# Recognition of a Pseudomonas sporulation protein by a minibinder

The target was a sporulation protein from Pseudomonas, or possibly a single domain of it.

Target sequence: MRKLMMVMAMLTLAGCGTAFEKAHEAVSQLLENPKTARFTNVRTTDQGNYCGQVKGKDAQGVYGPYRSYAAIPHGDRFEVVIDKDGNDPRVREVCGSAEELLPAVDAAEPGQRWEVRIVSGRNMGSVTDMAARLVENGFVASFVQRDGQTIVYLGPFDSKAEADKERARLMGSRGIESVVMPFSEADKP

Starting minibinder sequence: QLSLNEYKALLEGMSRDELIAAMEEAKREARRIDAAHPKVYAEFERFLNQLVDGFNKAETLQEMVNYALLHKIVLKSYLFNAEVRAAERAAQ

Here is the predicted structure of the unmutated complex.
Amino acid sequence: MRKLMMVMAMLTLAGCGTAFEKAHEAVSQLLENPKTARFTNVRTTDQGNYCGQVKGKDAQGVYGPYRSYAAIPHGDRFEVVIDKDGNDPRVREVCGSAEELLPAVDAAEPGQRWEVRIVSGRNMGSVTDMAARLVENGFVASFVQRDGQTIVYLGPFDSKAEADKERARLMGSRGIESVVMPFSEADKP
Amino acid sequence: QLSLNEYKALLEGMSRDELIAAMEEAKREARRIDAAHPKVYAEFERFLNQLVDGFNKAETLQEMVNYALLHKIVLKSYLFNAEVRAAERAAQ
């Protein structure tokens, strides 16, 4: 009962954010320590589901491993599944196996570059419309074709602080959803 | 100068032959930009070539429109990048 009330209250409190921010807030609420949540390898499916990997601190303040998650939209709320045991088929059924093949790495490594990954629809028309909005609002975007998907990002940046600044500028331009994540060599143009 | 939304609407009204002609013009534009800014163009060349290949393999008119539009978007991003780098060098 308290968990249901807390989830409903947190979803209400996140009602002013982007769909991505609402999805990640919903995922965070399933962790023992929601404010410690760290996300990586974030993507969307053709059905508009959010997929990726998440970790958080346990009650002793120690991070566990990254676990795959799915956030399935239901109107202004999300149904969230986290693969806590590493073998829950529900995440795989929603998200496919692609994120299970990608290593989840911490963003704190020395020399790590950063990207602002644009969160958009998976079909070519949706990606193209979002890319047009980026360019017309004066952002320098990069594009990579990977596994039949067009990846759109800003950067890479030499620090997370630079990426965070650029993401903040995107948010000021209204309605351009994005996430700061470690830059992968697979995203190199 | 057309906005990208206006250009999208233009492409969506084209026949297949008109779309082929538009992509040929886009390829000519890319070659002009390459001649002017070869170092910056090299960063986009691989992806631009993949978009042309996608356009040529497209099964529907809407797919052709999407590839042509994204090609234009990438060219605009490339030109903006080239202008930013030129301005940074001038301020050295």

All structures here were computed, and every effect on binding is a prediction drawn from them rather than a measurement.

## The fourth helix and the rim at target Pro189

The first trial, F80M, increased predicted affinity greatly. On the binder's fourth helix, Phe80 had rested against target Val140 alone, whereas methionine lay along Gly138, Phe139 and Val140 of the same loop. A flexible, unbranched side chain probably followed this surface better than a rigid ring could. The hydrogen bond to the backbone of target Ala141 also passed from binder Ser77 to Asn81, and binder Glu43 came against target Pro189. This variant became the incumbent, the design on which the next mutation was made and against which it was judged.

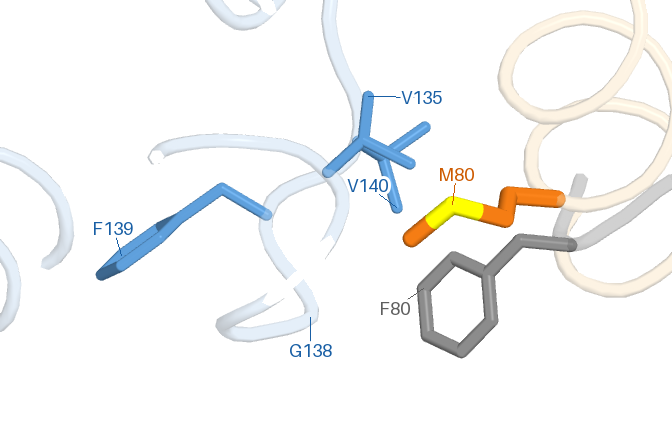
F80M beside target Val135, Gly138, Phe139 and Val140, with the old side chain gray, the new one orange and the target's residues blue. These views use one predicted model apiece and draw its polar contacts as dashes; the description keeps to bonds found in a majority of the models.

I73T, on the same helix, ranked far lower and was dropped. Binder Ile73 had covered Ala131, Ala132 and Val135, a nonpolar patch on a target helix. The threonine variant could not be placed on the target with confidence, so its contacts were unknown. A shorter side chain bearing a hydroxyl would plausibly be a poor match for that patch.

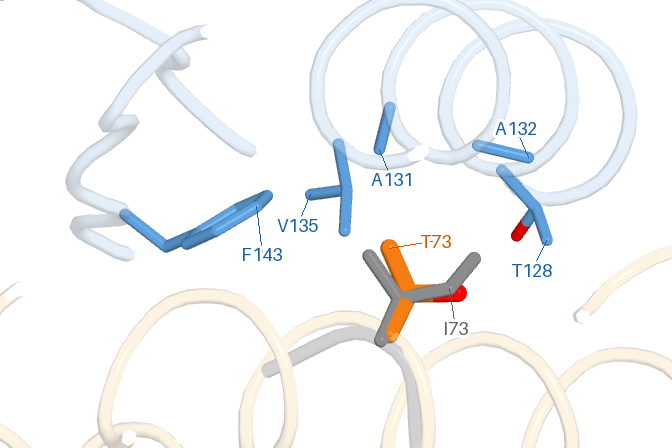
I73T, with the variant laid onto the incumbent's pose, near target Thr128, Ala131, Ala132, Val135 and Phe143.

With E43L, on the binder's third helix, predicted affinity decreased, and glutamate was retained. Both side chains touched Pro189, the final residue of the target sequence. Leucine might seem the more natural partner for a proline ring, but it made no new contact, and the contacts did not explain the loss.

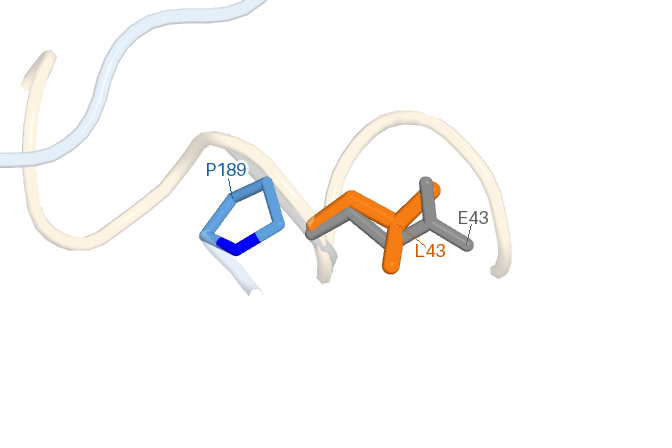
E43L next to target Pro189.

N81E was inferior by the score. Binder Asn81 had leaned on target Val140 and formed a hydrogen bond to the backbone of Ala141, while glutamate only grazed Val140. Binder Ser77 took that bond back, and Glu43 left target Pro189. An amide can both donate and accept hydrogen bonds, whereas a carboxylate only accepts them and costs more to remove from water, which may be why asparagine suited this loop. The incumbent kept Asn81.

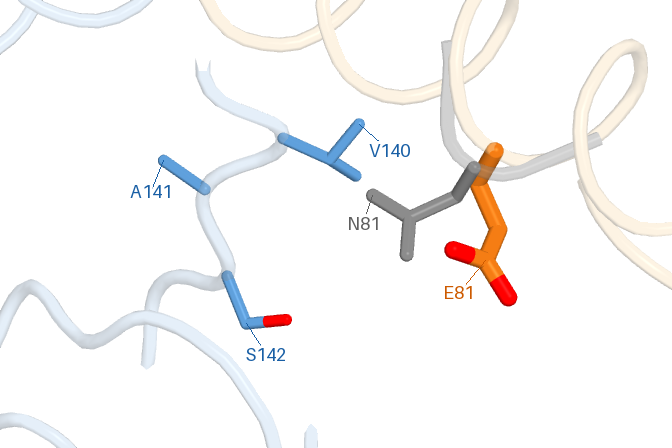
N81E beside target Val140, Ala141 and Ser142.

The next trial, Y78L, ranked higher, making F80M+Y78L the incumbent. Neither tyrosine nor leucine at this fourth-helix position had any persistent contact with the target, so the interface offered no direct explanation. Leucine favors helical structure and may have helped the binder hold its shape, although this remained conjecture.

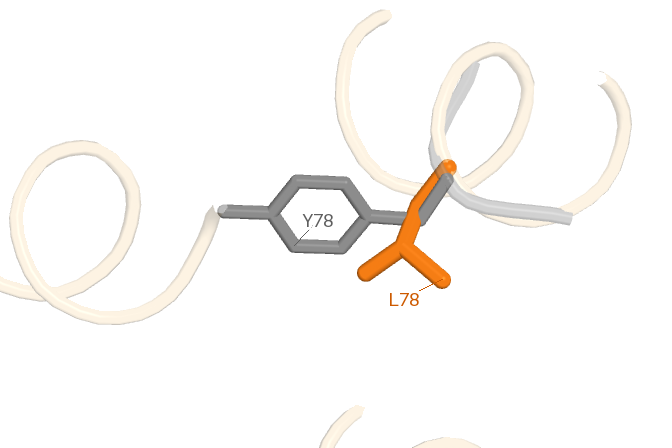
Y78L on the binder, with no target residue near enough to be drawn.

## The target strand around Phe143

F44W left predicted affinity about where it was. On the binder's third helix, Phe44 had only brushed target Ala141, Ser142 and Phe143, while tryptophan settled against Ser142, Phe143 and Pro189. Binder Ser77 also reached target Phe143, but Glu43 lost its contact with target Pro189. Fuller packing by a larger ring brought no net benefit, and the mutation was not carried forward.

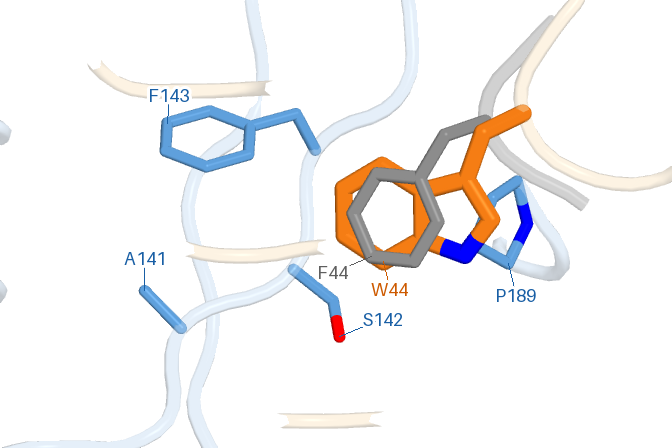
F44W with target Ala141, Ser142, Phe143 and Pro189.

One helical turn along, F47W was far inferior by the score. Binder Phe47 had fitted against Phe143, Val144, Gln145 and Thr150 on the target's strands, and tryptophan kept all of these except Val144. Binder Ile73 and Ser77 came against target Phe143, while binder Leu70 parted from target Thr128. These scattered shifts suggested that the indole was too large for the site and disturbed the seating of the neighboring helix. Phe47 stayed.

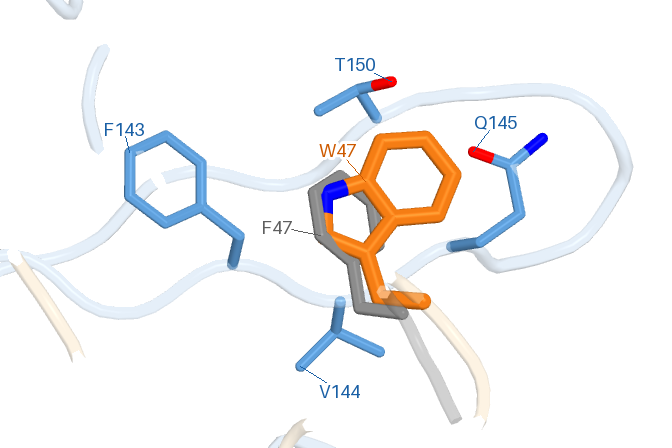
F47W against target Phe143, Val144, Gln145 and Thr150.

## The target helix and the rim

N66M ranked about level with the incumbent and was set aside. Asn66, on the binder's fourth helix, had skimmed target Met124, Gly125 and Thr128, and methionine made firmer contact with the first two. Elsewhere, binder Leu4 lost its backbone hydrogen bond to target Glu136, binder Lys8 its salt bridge with target Asp129, and binder Phe47 its contact with target Val144. The local gain and the distant losses may have cancelled.

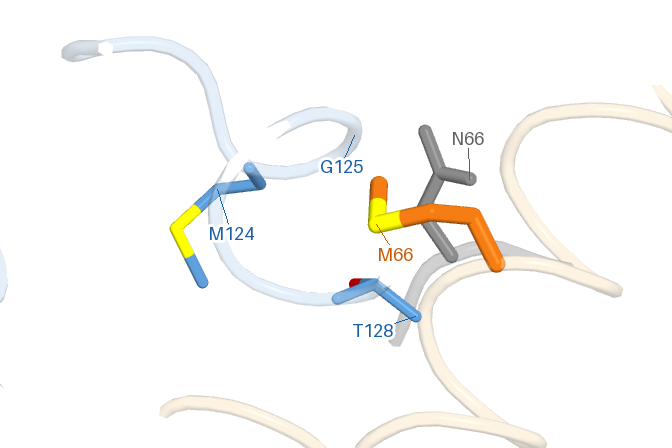
N66M near target Met124, Gly125 and Thr128.

E43D made no appreciable difference to the score, and Glu43 remained. Aspartate touched target Pro189 just as glutamate had. The position evidently tolerated a shorter side chain that kept the carboxylate, so exact reach seemed unimportant.

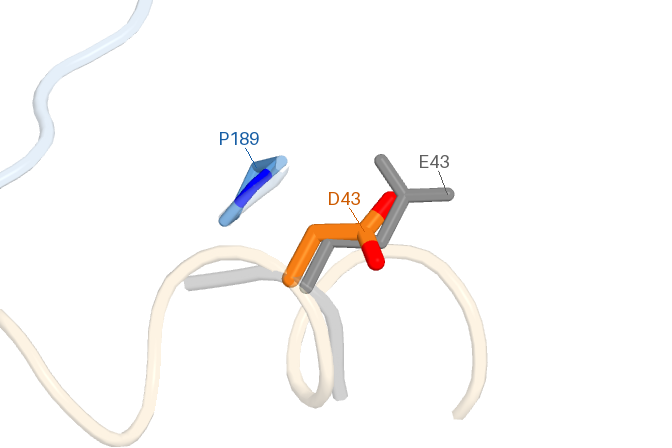
E43D next to target Pro189.

At the same position, E43I ranked lower and was discarded. Isoleucine also lay against target Pro189, so the contacts again gave no reason. Taken with leucine and aspartate, the result suggested that a purely aliphatic side chain gave up something useful, perhaps favorable solvation or a polar interaction, without gaining new contacts in return.

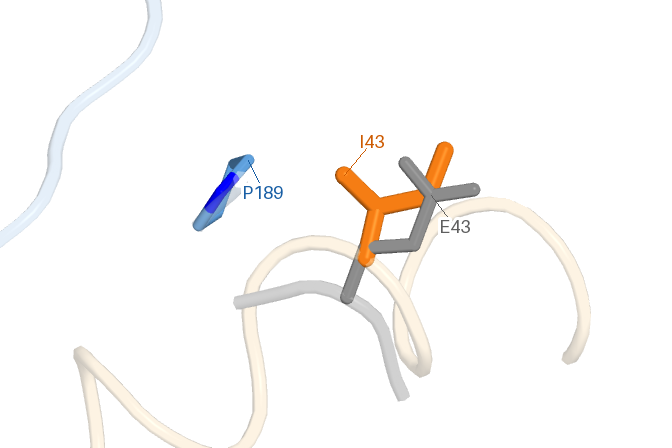
E43I next to target Pro189.

On the binder's first helix, L4H left predicted affinity essentially unchanged. Leu4 had covered target Ala132, Val135 and Glu136. Histidine kept the contact with Ala132 and the backbone hydrogen bond to Glu136, and added a hydrogen bond to target Asp129, while binder Met80 picked up target Val135. A polar interaction appeared to substitute for the lost packing without surpassing it, and the incumbent kept leucine.

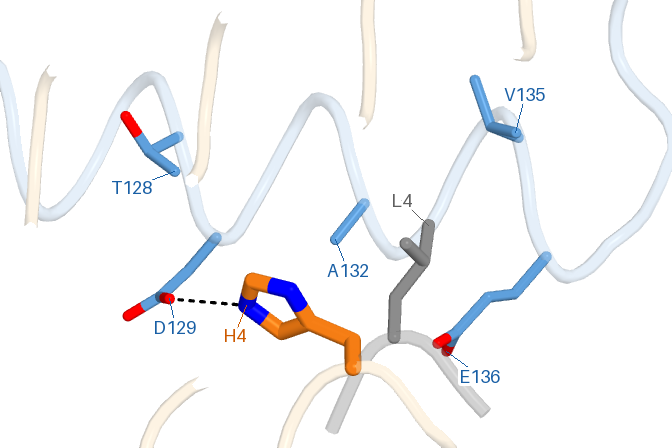
L4H beside target Thr128, Asp129, Ala132, Val135 and Glu136.

Y67F was neither superior nor inferior by the score. With or without its hydroxyl, this ring on the binder's fourth helix rested on target Met124. Aromatic rings pair well with methionine, and the hydroxyl seemed to contribute little. Tyr67 was left in place.

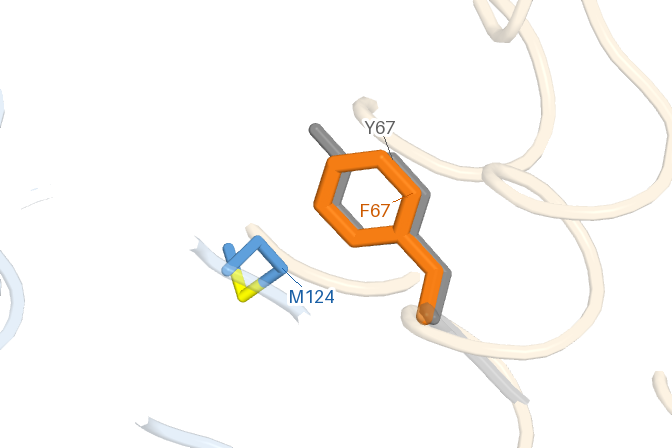
Y67F against target Met124.

## The target loop and the surroundings of Phe143

Predicted affinity decreased with V74L, which was not kept. Valine and leucine at this fourth-helix position both met target Phe143, but in the leucine variant binder Phe47 lost its contact with target Val144. The extra carbon may have crowded a space that valine already filled. The lost contact alone was an incomplete explanation, since N66M had shed it too at no net cost.

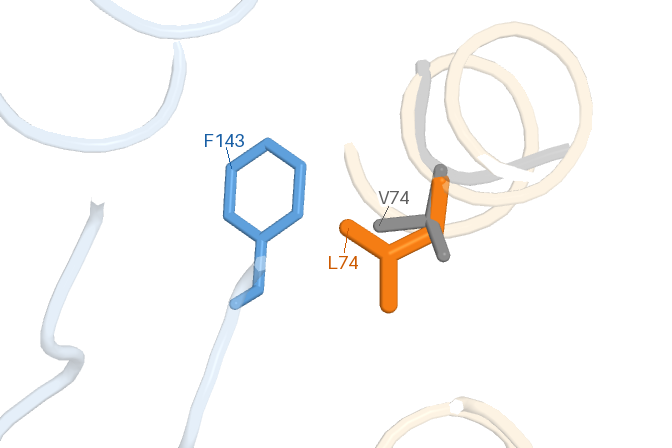
V74L against target Phe143.

M80W ranked far lower than the incumbent. In that design binder Met80 lay against target Gly138 and Val140; tryptophan reached only Val140, and binder Val84 lost its own contact with that residue. Both aromatic residues examined at position 80 had thus missed Gly138 and fared much worse than methionine, supporting the inference that this loop suited a slender, adaptable side chain. Met80 was retained.

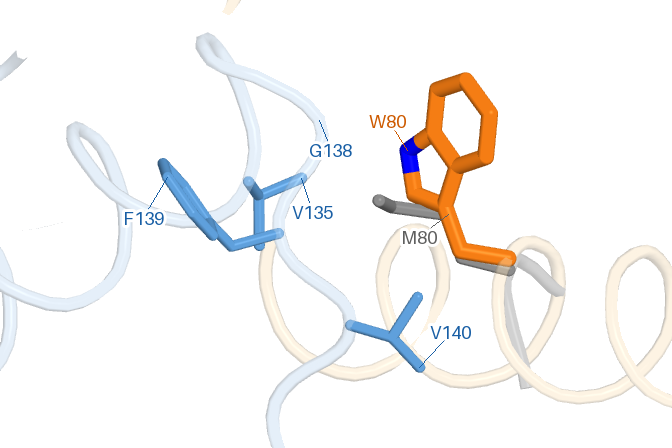
M80W beside target Val135, Gly138, Phe139 and Val140.

E43W scored about the same as the incumbent and was not adopted. Where binder Glu43 had touched only target Pro189, tryptophan spread over Pro156, Lys188 and Pro189 and formed a hydrogen bond to Ser142. Binder Phe44 and Met80 gained contacts with target Phe143 and Val135, respectively. Against this, binder Phe47 left target Val144, binder Val84 left target Val140, and binder Asn81 lost its bond to the backbone of target Ala141. The new interactions probably offset these losses. Since tryptophan was tolerated, a negative charge was not essential at position 43.

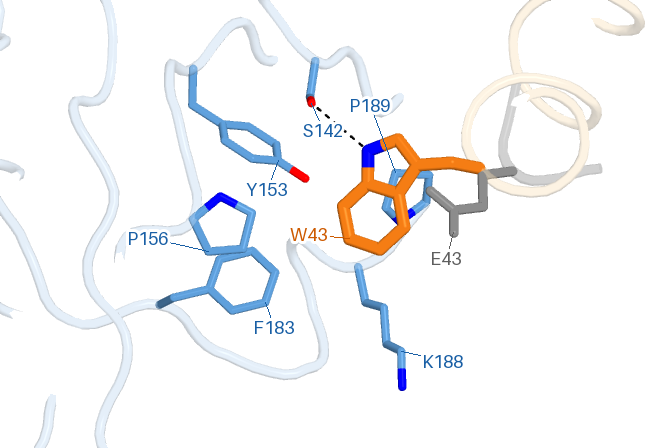
E43W among target Ser142, Tyr153, Pro156, Phe183, Lys188 and Pro189.

F44Q proved superior by the score, and F80M+Y78L+F44Q became the incumbent. In place of the glancing contacts of binder Phe44, glutamine lay against target Phe143 and formed a hydrogen bond to its backbone. Binder Leu70 exchanged target Thr128 for Phe143, while binder Glu43 and Gln50 lost touch with target Pro189 and Gln145, respectively. A strand can expose backbone groups that an amide is well suited to pair with. Because tryptophan had added packing here without benefit, the hydrogen bond was the likelier source of the gain.

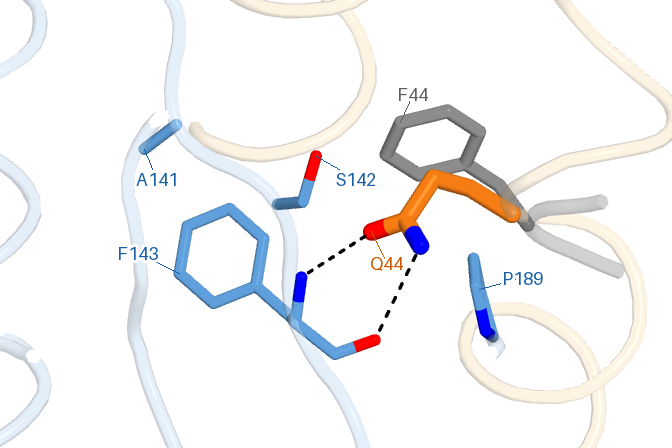
F44Q with target Ala141, Ser142, Phe143 and Pro189.

With L70F, predicted affinity held roughly steady. Leu70, on the binder's fourth helix, had bridged target Met124 and Phe143. Phenylalanine gave up Met124, kept Phe143 and reached Val127, Thr128, Ala131 and Thr150. The contacts did not reveal why this wider footprint brought no advantage, and leucine stayed.

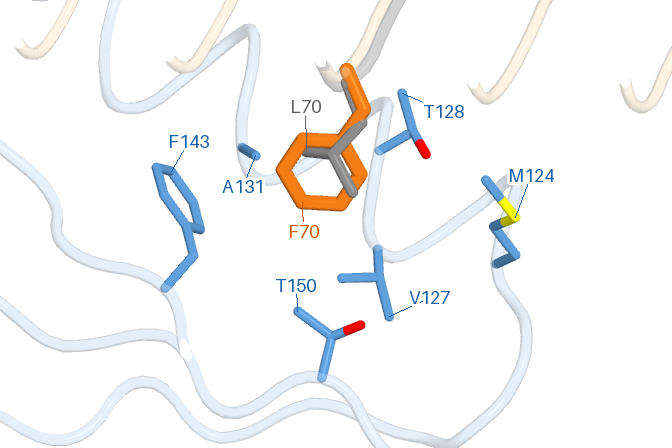
L70F among target Met124, Val127, Thr128, Ala131, Phe143 and Thr150.

## The interface as a whole

The best design of the series was F80M+Y78L+F44Q. It ranked far higher than the starting design, and its interface was predicted with confidence.

Final minibinder sequence: QLSLNEYKALLEGMSRDELIAAMEEAKREARRIDAAHPKVYAEQERFLNQLVDGFNKAETLQEMVNYALLHKIVLKSLLMNAEVRAAERAAQ

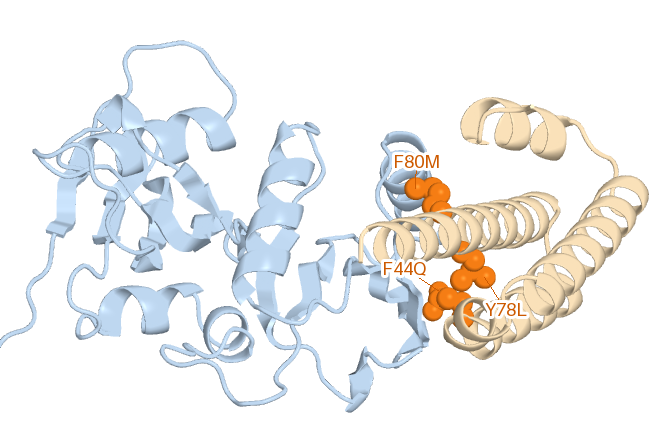
The final complex, with the target pale blue, the binder pale orange and the side chains changed by F80M+Y78L+F44Q as orange spheres.

The predictions favored a binder with a closely fitted hydrophobic center: isoleucine at position 73 against the target helix at Ala131, Ala132 and Val135, phenylalanine at 47 on the target's strands, and a compact valine at 74 beside target Phe143. For the target loop from Gly138 to Val140, they favored a flexible methionine at 80, with asparagine next to it at 81. Where the target offered its backbone, neutral polar side chains suited it, with binder Gln44 bonding to target Phe143 and either Ser77 or Asn81 to target Ala141 (Ser77 in the final design). Leucine was preferred to tyrosine at binder position 78, despite having no lasting contact with the target.

Binder positions 4, 66, 67 and 70 each tolerated the one alternative tried, and position 43 accepted either acidic residue or tryptophan. The predictions weighed most heavily against threonine at 73 and tryptophan at 47 or 80, and also against leucine at 74, glutamate at 81, and leucine or isoleucine at 43. Larger side chains that touched more of the target, such as tryptophan at 43 or 44 and phenylalanine at 70, did not raise predicted affinity. The gains at the interface came from side chains that appeared to follow the target's shape or pair with its backbone.